Mutating a minibinder against a Eubacterium phosphoesterase

The target was a phosphoesterase from Eubacterium: MKKVIIISDSHGNLDNVRKIVEKEKNYDMVIHLGDLIGQDDLLKEICKCEIKCVRGNCDLMSENPLFDVVEVEKNKIFITHGHCFGVNFGVEKLCYAAEEEGCKIAMYGHTHYPANSVYGGIIVVNPGSVSQPRQLNHKPTYGILTVDDSGKLDVRIQYV

The starting minibinder was: MTYEERLKLIILRIAGDSLLMGFSIDTAKDRIISRLRNKLGLSEERIQELLKKYKKEIEEIYEEYENSGLSLSQIARKLIKRLQ

In silico complex, binder last:
Amino acid sequence: MKKVIIISDSHGNLDNVRKIVEKEKNYDMVIHLGDLIGQDDLLKEICKCEIKCVRGNCDLMSENPLFDVVEVEKNKIFITHGHCFGVNFGVEKLCYAAEEEGCKIAMYGHTHYPANSVYGGIIVVNPGSVSQPRQLNHKPTYGILTVDDSGKLDVRIQYV
Amino acid sequence: MTYEERLKLIILRIAGDSLLMGFSIDTAKDRIISRLRNKLGLSEERIQELLKKYKKEIEEIYEEYENSGLSLSQIARKLIKRLQ
Repeated sequence: MKKVIIISDSHGNLDNVRKIVEKEKNYDMVIHLGDLIGQDDLLKEICKCEIKCVRGNCDLMSENPLFDVVEVEKNKIFITHGHCFGVNFGVEKLCYAAEEEGCKIAMYGHTHYPANSVYGGIIVVNPGSVSQPRQLNHKPTYGILTVDDSGKLDVRIQYV
Repeated sequence: MTYEERLKLIILRIAGDSLLMGFSIDTAKDRIISRLRNKLGLSEERIQELLKKYKKEIEEIYEEYENSGLSLSQIARKLIKRLQ
């Protein structure tokens, strides 16, 4: 079984990431979906595992890509911050891009609103913001993806 | 990478992102000015020098992709390769 922690929109504050890694303990990878604001080295220090990052709209100095395709067991995952795929207006463009890249899972950030849904056969996930949530309850969130040996997956959103 | 090389990449990435978002080249230039001033603290004189210096490359990004018929992911992949 593989366990992936999904975080986004930390905006210069990784304090809650420290709480997440202490709470979850055993995980194989961390995905950060952007607006990391140059804290790449600190994120590596905290997580101590394989990390996949994409750049957000606030990541001017980043060397991270605009999007990437990550494979976990038998699942291809399209990851992007989403600012270039219109995610403020819906997930249609995001899911079209994910499908075009051969992915059945798309992960995005940018909105600071957690989401876990399906669009056109694509599982669509936003972990929300780990530091600056915008949904009504204002509780920071993150996501957990688990994939068993057969490639069966589970995705859930957690409060920090 | 030198500081000047980094500034070039920032400018062209803002242009590329602006194109992907459906913004005009004029809006992309406004966004570049705003980001260089507000996030990097550059003077107006320095910003205008950089815009003049990279004008042709900004225009080339728009000329090549704006009406290309390519999908957003296709354009994004080409921009990633172009702006390593």

All structures and binding effects described here were predicted by computation, and none was measured.

Round 1 introduced p.Arg13Met + p.Ser71Glu, and the variant was predicted to bind worse than the starting design. Arg13, in the binder's first helix, had rested against target Arg55 despite their shared charge and had hydrogen-bonded to the backbone of target Ser62. Methionine touched target Arg55 and Leu60 but could not supply that bond. In a binder loop, Glu71 replaced serine's hydrogen bond to target Glu100 with a close approach of negative charges. Either change could have hurt, and the starting design remained the current lead.

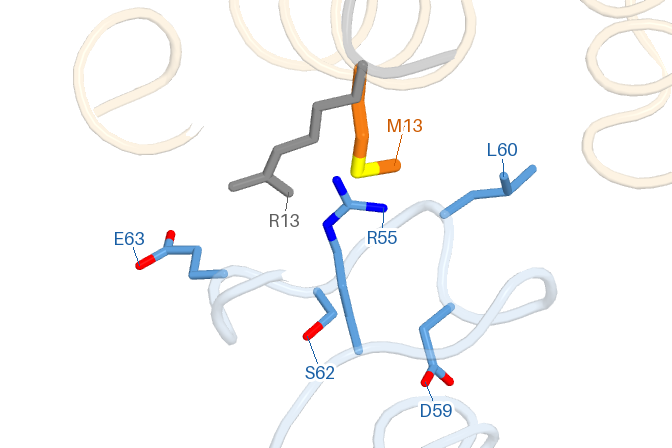
The p.Arg13Met site is shown with the old side chain in gray, the new one in orange, and target residues including Arg55, Leu60 and Ser62 in blue. The close-ups each come from a single predicted structure, whose polar contacts are dashed; the text counts only contacts that most of the models share.

In round 2, p.Arg13Phe + p.Gln74Glu was predicted to diminish binding greatly. Phenylalanine still lay against target Arg55, but the bond to the target's Ser62 backbone was gone. Position 74, in the binder's fourth helix, had no lasting target contact before or after. Suspicion therefore fell on the loss of arginine, although an indirect effect of the new glutamate remained possible.

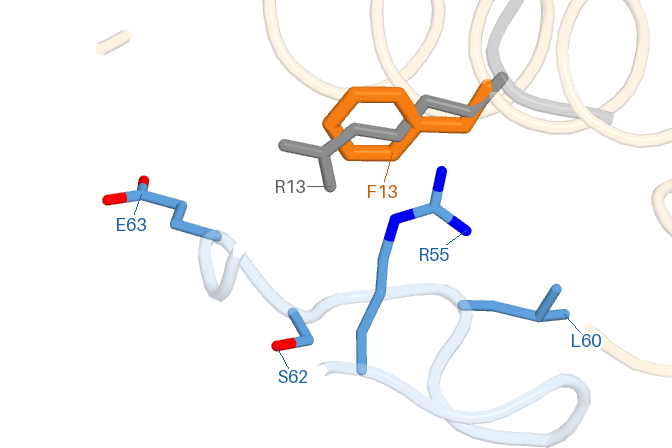
The p.Arg13Phe site is shown with target Arg55, Leu60 and Ser62.

Round 3 tried p.Ser71Pro + p.Ser73Leu, a pair predicted to bind worse. Both binder serines had hydrogen-bonded to target Glu100, and neither replacement did. Leu73, in the fourth helix, reached target Phe67, Phe78 and Phe85, while binder Ala76 lost touch with Phe67. The added hydrophobic contact apparently did not make up for what the pair gave away.

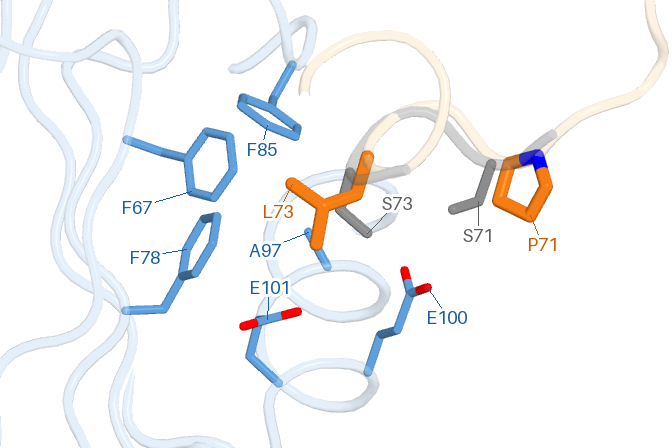
The p.Ser71Pro + p.Ser73Leu sites are shown with target Phe67, Phe78, Phe85 and Glu100.

With p.Leu20Met + p.Ile80Asp, the round 4 design was predicted to bind better. Met20, in the binder's first helix, kept leucine's contact with target Cys84 and also reached Leu66. In the fourth helix, Ile80 had lain against target Leu66 and Phe67, whereas aspartate formed a salt bridge with target Arg55 and a hydrogen bond to the Leu66 backbone. A carboxylate plausibly suited these polar groups, though the two mutations were not tested separately. Both were carried forward in what became the current lead.

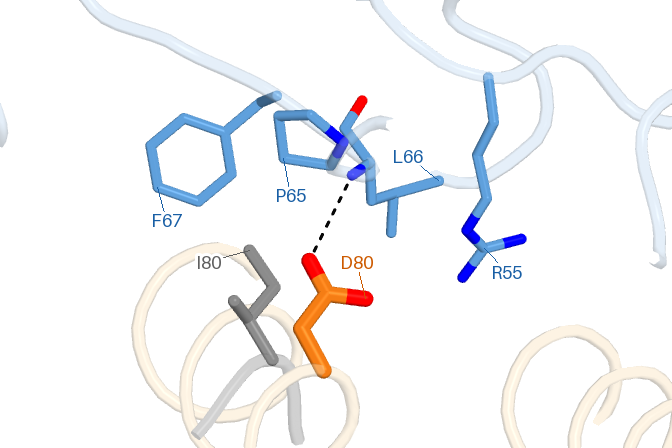
The p.Ile80Asp site is shown with target Arg55, Leu66 and Phe67.

Round 5 brought p.Arg13Lys + p.Ser71Ala, which was predicted to diminish binding. In the current lead, binder Arg13 bonded to the backbone of target Leu60 and Ser62 and also nestled against Leu60. Lysine kept the charge and those bonds but lost the Leu60 packing. Ala71 had no hydroxyl to offer target Glu100, and binder Ser73 lost its bond to that glutamate too. Even these conservative mutations removed specific interactions.

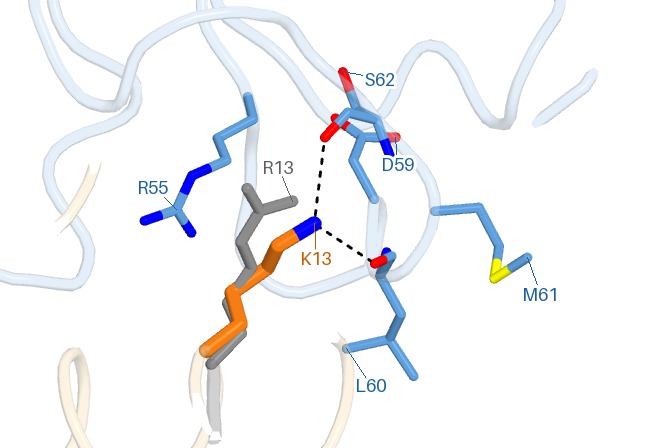
The p.Arg13Lys site is shown with target Arg55, Leu60 and Ser62.

In round 6, p.Met1Gln + p.Leu9Phe was predicted to leave binding about the same. Gln1, at the binder's amino terminus, only grazed target Met61. Phe9, in the first helix, met that methionine more fully than leucine had, but binder Arg35 lost contact with target Leu60. The exchange brought no evident benefit, and the current lead was kept.

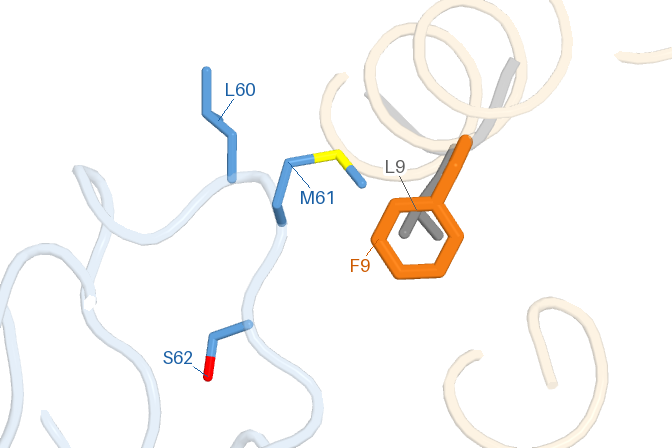
The p.Leu9Phe site is shown with target Leu60, Met61 and Ser62.

The round 7 variant, p.Ile14Tyr + p.Ser73His, was predicted to bind much worse. Tyr14, in the binder's first helix, touched target Leu60 just as isoleucine had. His73 kept a hydrogen bond to target Glu101 and spread onto Phe78, Phe85 and Ala97, but no longer bonded to Glu100. As with leucine earlier, a larger residue at binder position 73 touched more of the target in a poorer design. This suggested a site suited to a small hydroxyl side chain, although tyrosine's bulk may also have mattered.

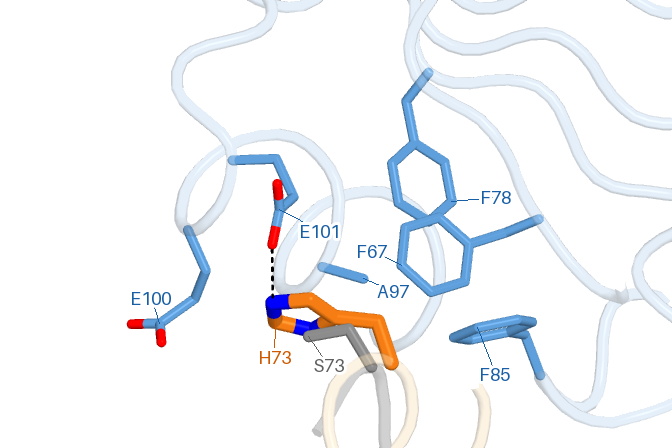
The p.Ser73His site is shown with target Phe67, Phe78, Phe85, Glu100 and Glu101.

Round 8 combined p.Arg13Pro + p.Arg77Ser and was predicted to diminish binding. Proline, which tends to disrupt helices, lost arginine's bonds to the target backbone at Leu60 and Ser62. In the fourth helix, Ser77 gave up a salt bridge with target Glu101 and scarcely reached Phe67. Binder Ile14 also parted from target Leu60, and binder Asp80 lost its salt bridge with target Arg55. With both helices affected, neither mutation could be singled out.

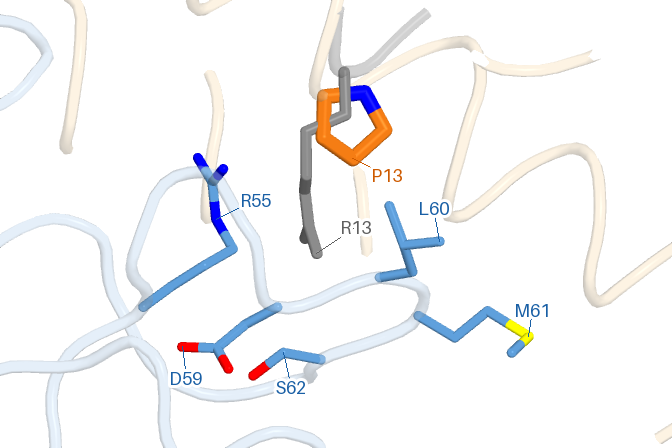
The p.Arg13Pro site is shown with target Arg55, Leu60 and Ser62.

For p.Met21Glu + p.Leu72Pro in round 9, predicted binding was essentially unchanged. Met21, in the binder's first helix, had leaned on target Cys84, while glutamate only brushed His83 and Cys84. Pro72 preserved leucine's contacts with target Phe85 and Lys93, and it sat at the start of the fourth helix, where proline is often tolerated. Binder Met20 gained a backbone hydrogen bond to target Lys93, and binder Asp80 traded its salt bridge for packing against target Pro65 and Leu66. The pair was not adopted.

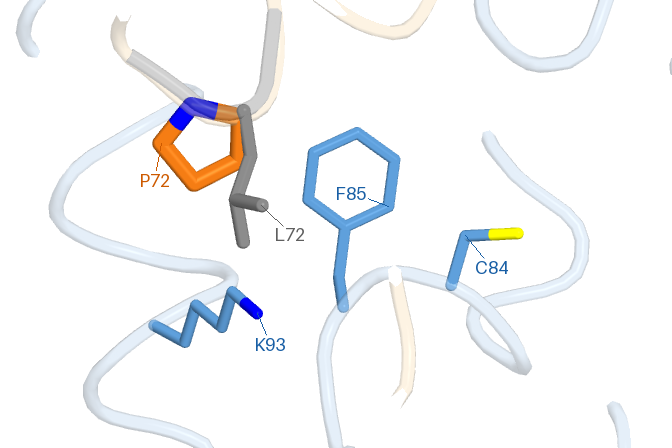
The p.Leu72Pro site is shown with target Cys84, Phe85 and Lys93.

Round 10 tested p.Met20Phe + p.Ser71Thr, and the result was predicted to bind far worse. Phe20 added contact with target Phe85, but nearby binder Asp17 lost its hydrogen bond to target His83. Thr71 touched target Glu100 without bonding to it, despite retaining a hydroxyl. Hydrogen bonds depend on geometry, so the rigid ring and the branched threonine may each have disturbed a well-aligned polar contact.

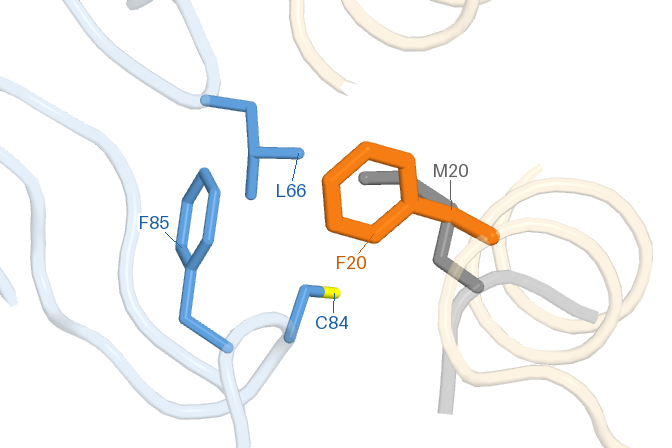
The p.Met20Phe site is shown with target Leu66, Cys84 and Phe85.

In round 11, p.Met21Glu + p.Leu40Gln was predicted to boost binding. Glu21 again only skimmed target His83 and Cys84, and position 40, in the binder's second helix, made no persistent target contact with either side chain. Binder Asp17 gained packing against target His83, and binder Asp80 settled against target Pro65 and Leu66 while losing its salt bridge with Arg55. Binder Met20 lost touch with target Leu66. Much of this had also happened in round 9, so the contacts did not clearly explain the gain. This design became the current lead, with both mutations retained.

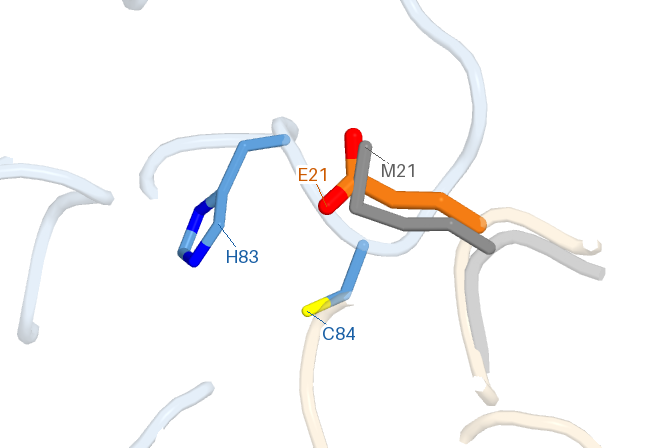
The p.Met21Glu site is shown with target His83 and Cys84.

The design from round 12, p.Ile14Met + p.Asp80Asn, was predicted to bind worse. Met14 maintained the contact with target Leu60. Asn80, however, lost the hydrogen bond to the target's Leu66 backbone and made only glancing contact with Asn64 and Pro65. Asparagine resembles aspartate in size but is neutral and a weaker hydrogen-bond acceptor, which may have loosened this end of the fourth helix.

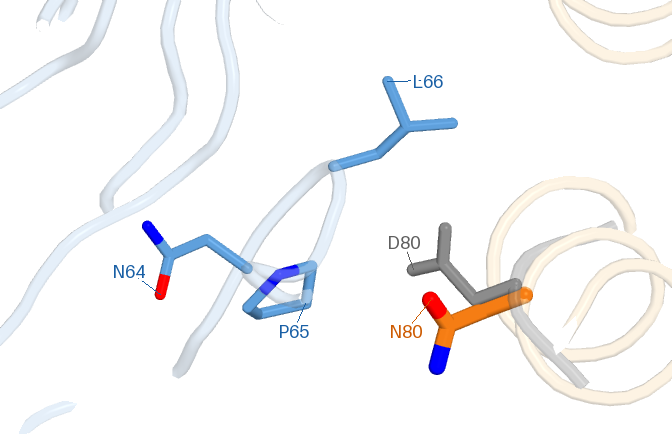
The p.Asp80Asn site is shown with target Asn64, Pro65 and Leu66.

Round 13 paired p.Arg6Leu + p.Arg13Met and was predicted to diminish binding sharply. Leu6, in the binder's first helix, still touched target Met61, although binder Leu9 no longer did. Met13 stayed against target Leu60 but lost the backbone bonds and the contact with target Arg55. Removing the like-charge pairing had again failed to help, suggesting that arginine's combined reach, packing and hydrogen bonding outweighed any repulsion.

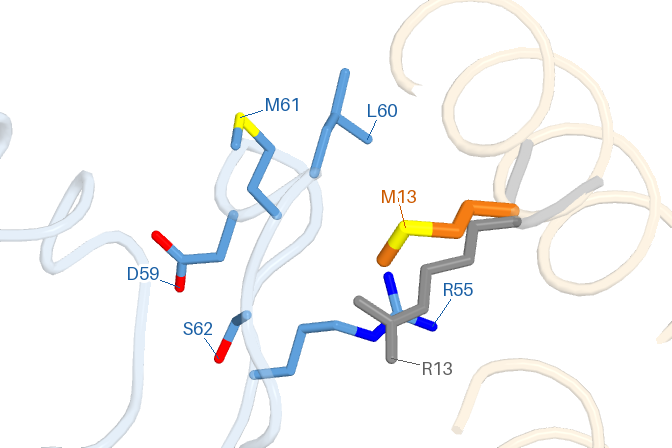
The p.Arg13Met site is shown with target Arg55, Leu60, Met61 and Ser62.

Carrying p.Leu72Phe + p.Asp80Asn, the round 14 variant was predicted to bind much worse. Phe72 met the same target residues as leucine, Phe85 and Lys93. This time Asn80 kept the bond to the target's Leu66 backbone, though it lost its packing against that residue. Such modest contact changes did not account for so large a drop. The missing charge or an awkward fit of the aromatic ring might have contributed.

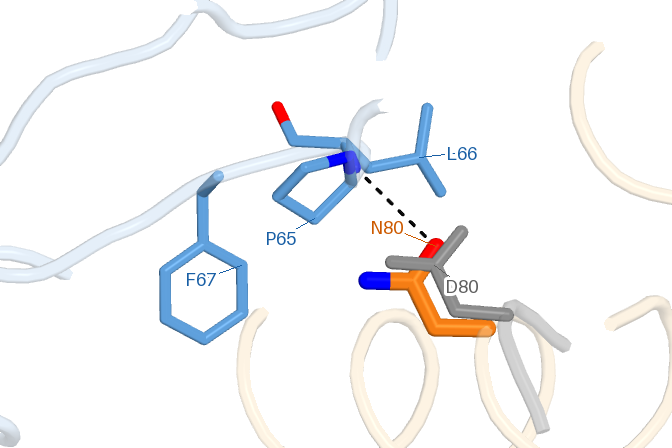
The p.Asp80Asn site is shown with target Pro65, Leu66 and Phe67.

In round 15, p.Arg6Ala + p.Asp17Lys was predicted to diminish binding severely. Asp17, in the binder's first helix, had formed a salt bridge with target Arg55 and a hydrogen bond with His83. Lysine lost both, making the charge reversal a likely cause. Ala6 also hardly reached target Met61, and binder Arg35 lost contact with target Leu60. Binder Asp80 regained its salt bridge with target Arg55, evidently without compensating.

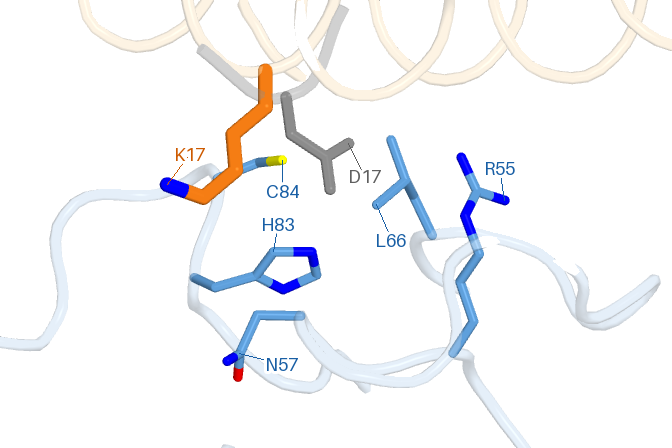
The p.Asp17Lys site is shown with target Arg55, His83 and Cys84.

Round 16 introduced p.Leu9Gln + p.Leu72Phe, which was predicted to bind far worse. Gln9 still touched target Met61, and Phe72 still touched target Phe85 and Lys93. Binder Met20 regained contact with target Leu66, while binder Asp80 exchanged its packing there for the salt bridge with target Arg55. The contacts offered no clear explanation. Polar glutamine may have suited the methionine poorly, and a second large drop involving Phe72 cast doubt on that ring.

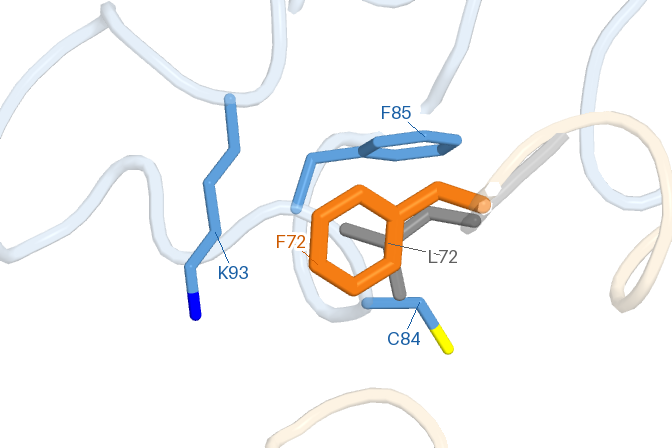
The p.Leu72Phe site is shown with target Cys84, Phe85 and Lys93.

The best design overall came from round 11 and carried p.Leu20Met + p.Met21Glu + p.Leu40Gln + p.Ile80Asp. It was predicted to bind far better than the starting design, and its interface was modelled with confidence.

Its sequence was: MTYEERLKLIILRIAGDSLMEGFSIDTAKDRIISRLRNKQGLSEERIQELLKKYKKEIEEIYEEYENSGLSLSQIARKLDKRLQ

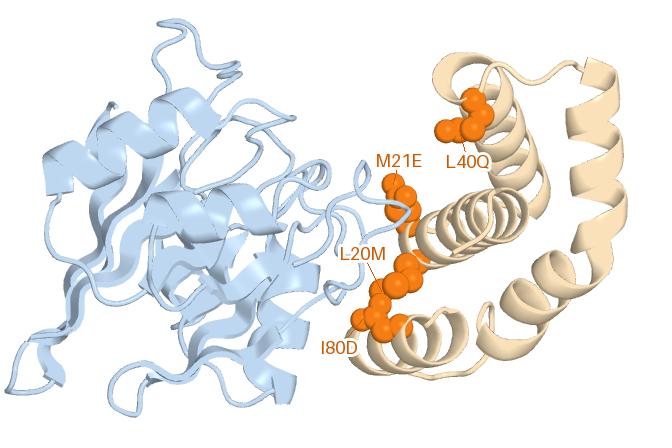
The final complex is shown with the target in pale blue, the binder in pale orange, and side chains that differ from the start as orange spheres.

The predictions favored a binder that engaged this target mainly through its first and fourth helices, although paired mutations left each single-position preference an inference. On the first helix, they favored arginine at 13 to bond to the target backbone at Leu60 and Ser62, and aspartate at 17 to meet target Arg55 and His83. Binder Arg6, Leu9, Ile10 and Ile14, helped by Arg35 from the second helix, covered target Leu60 and Met61, while the binder's flexible Met20 lay against target Cys84.

In and just before the fourth helix, the predictions favored serines at 71 and 73 for hydrogen bonding to the target's acidic Glu100 and Glu101 patch, and a nonaromatic, nonpolar residue at 72 against target Phe85 and Lys93. Binder Ala76 and Arg77 rested on target Phe67, with the arginine also pairing with target Glu101. Aspartate was preferred at binder position 80, where it bonded to the target's Leu66 backbone and, in the best design, made no salt bridge.

Designs were predicted to bind worse when they replaced binder Arg13, reversed the charge at 17, neutralized Asp80, substituted either of those serines, or placed aromatic rings at 14, 20 or 72. Overall, the predictions favored well-placed polar bonds supported by moderate hydrophobic packing over larger side chains that simply touched more of the target.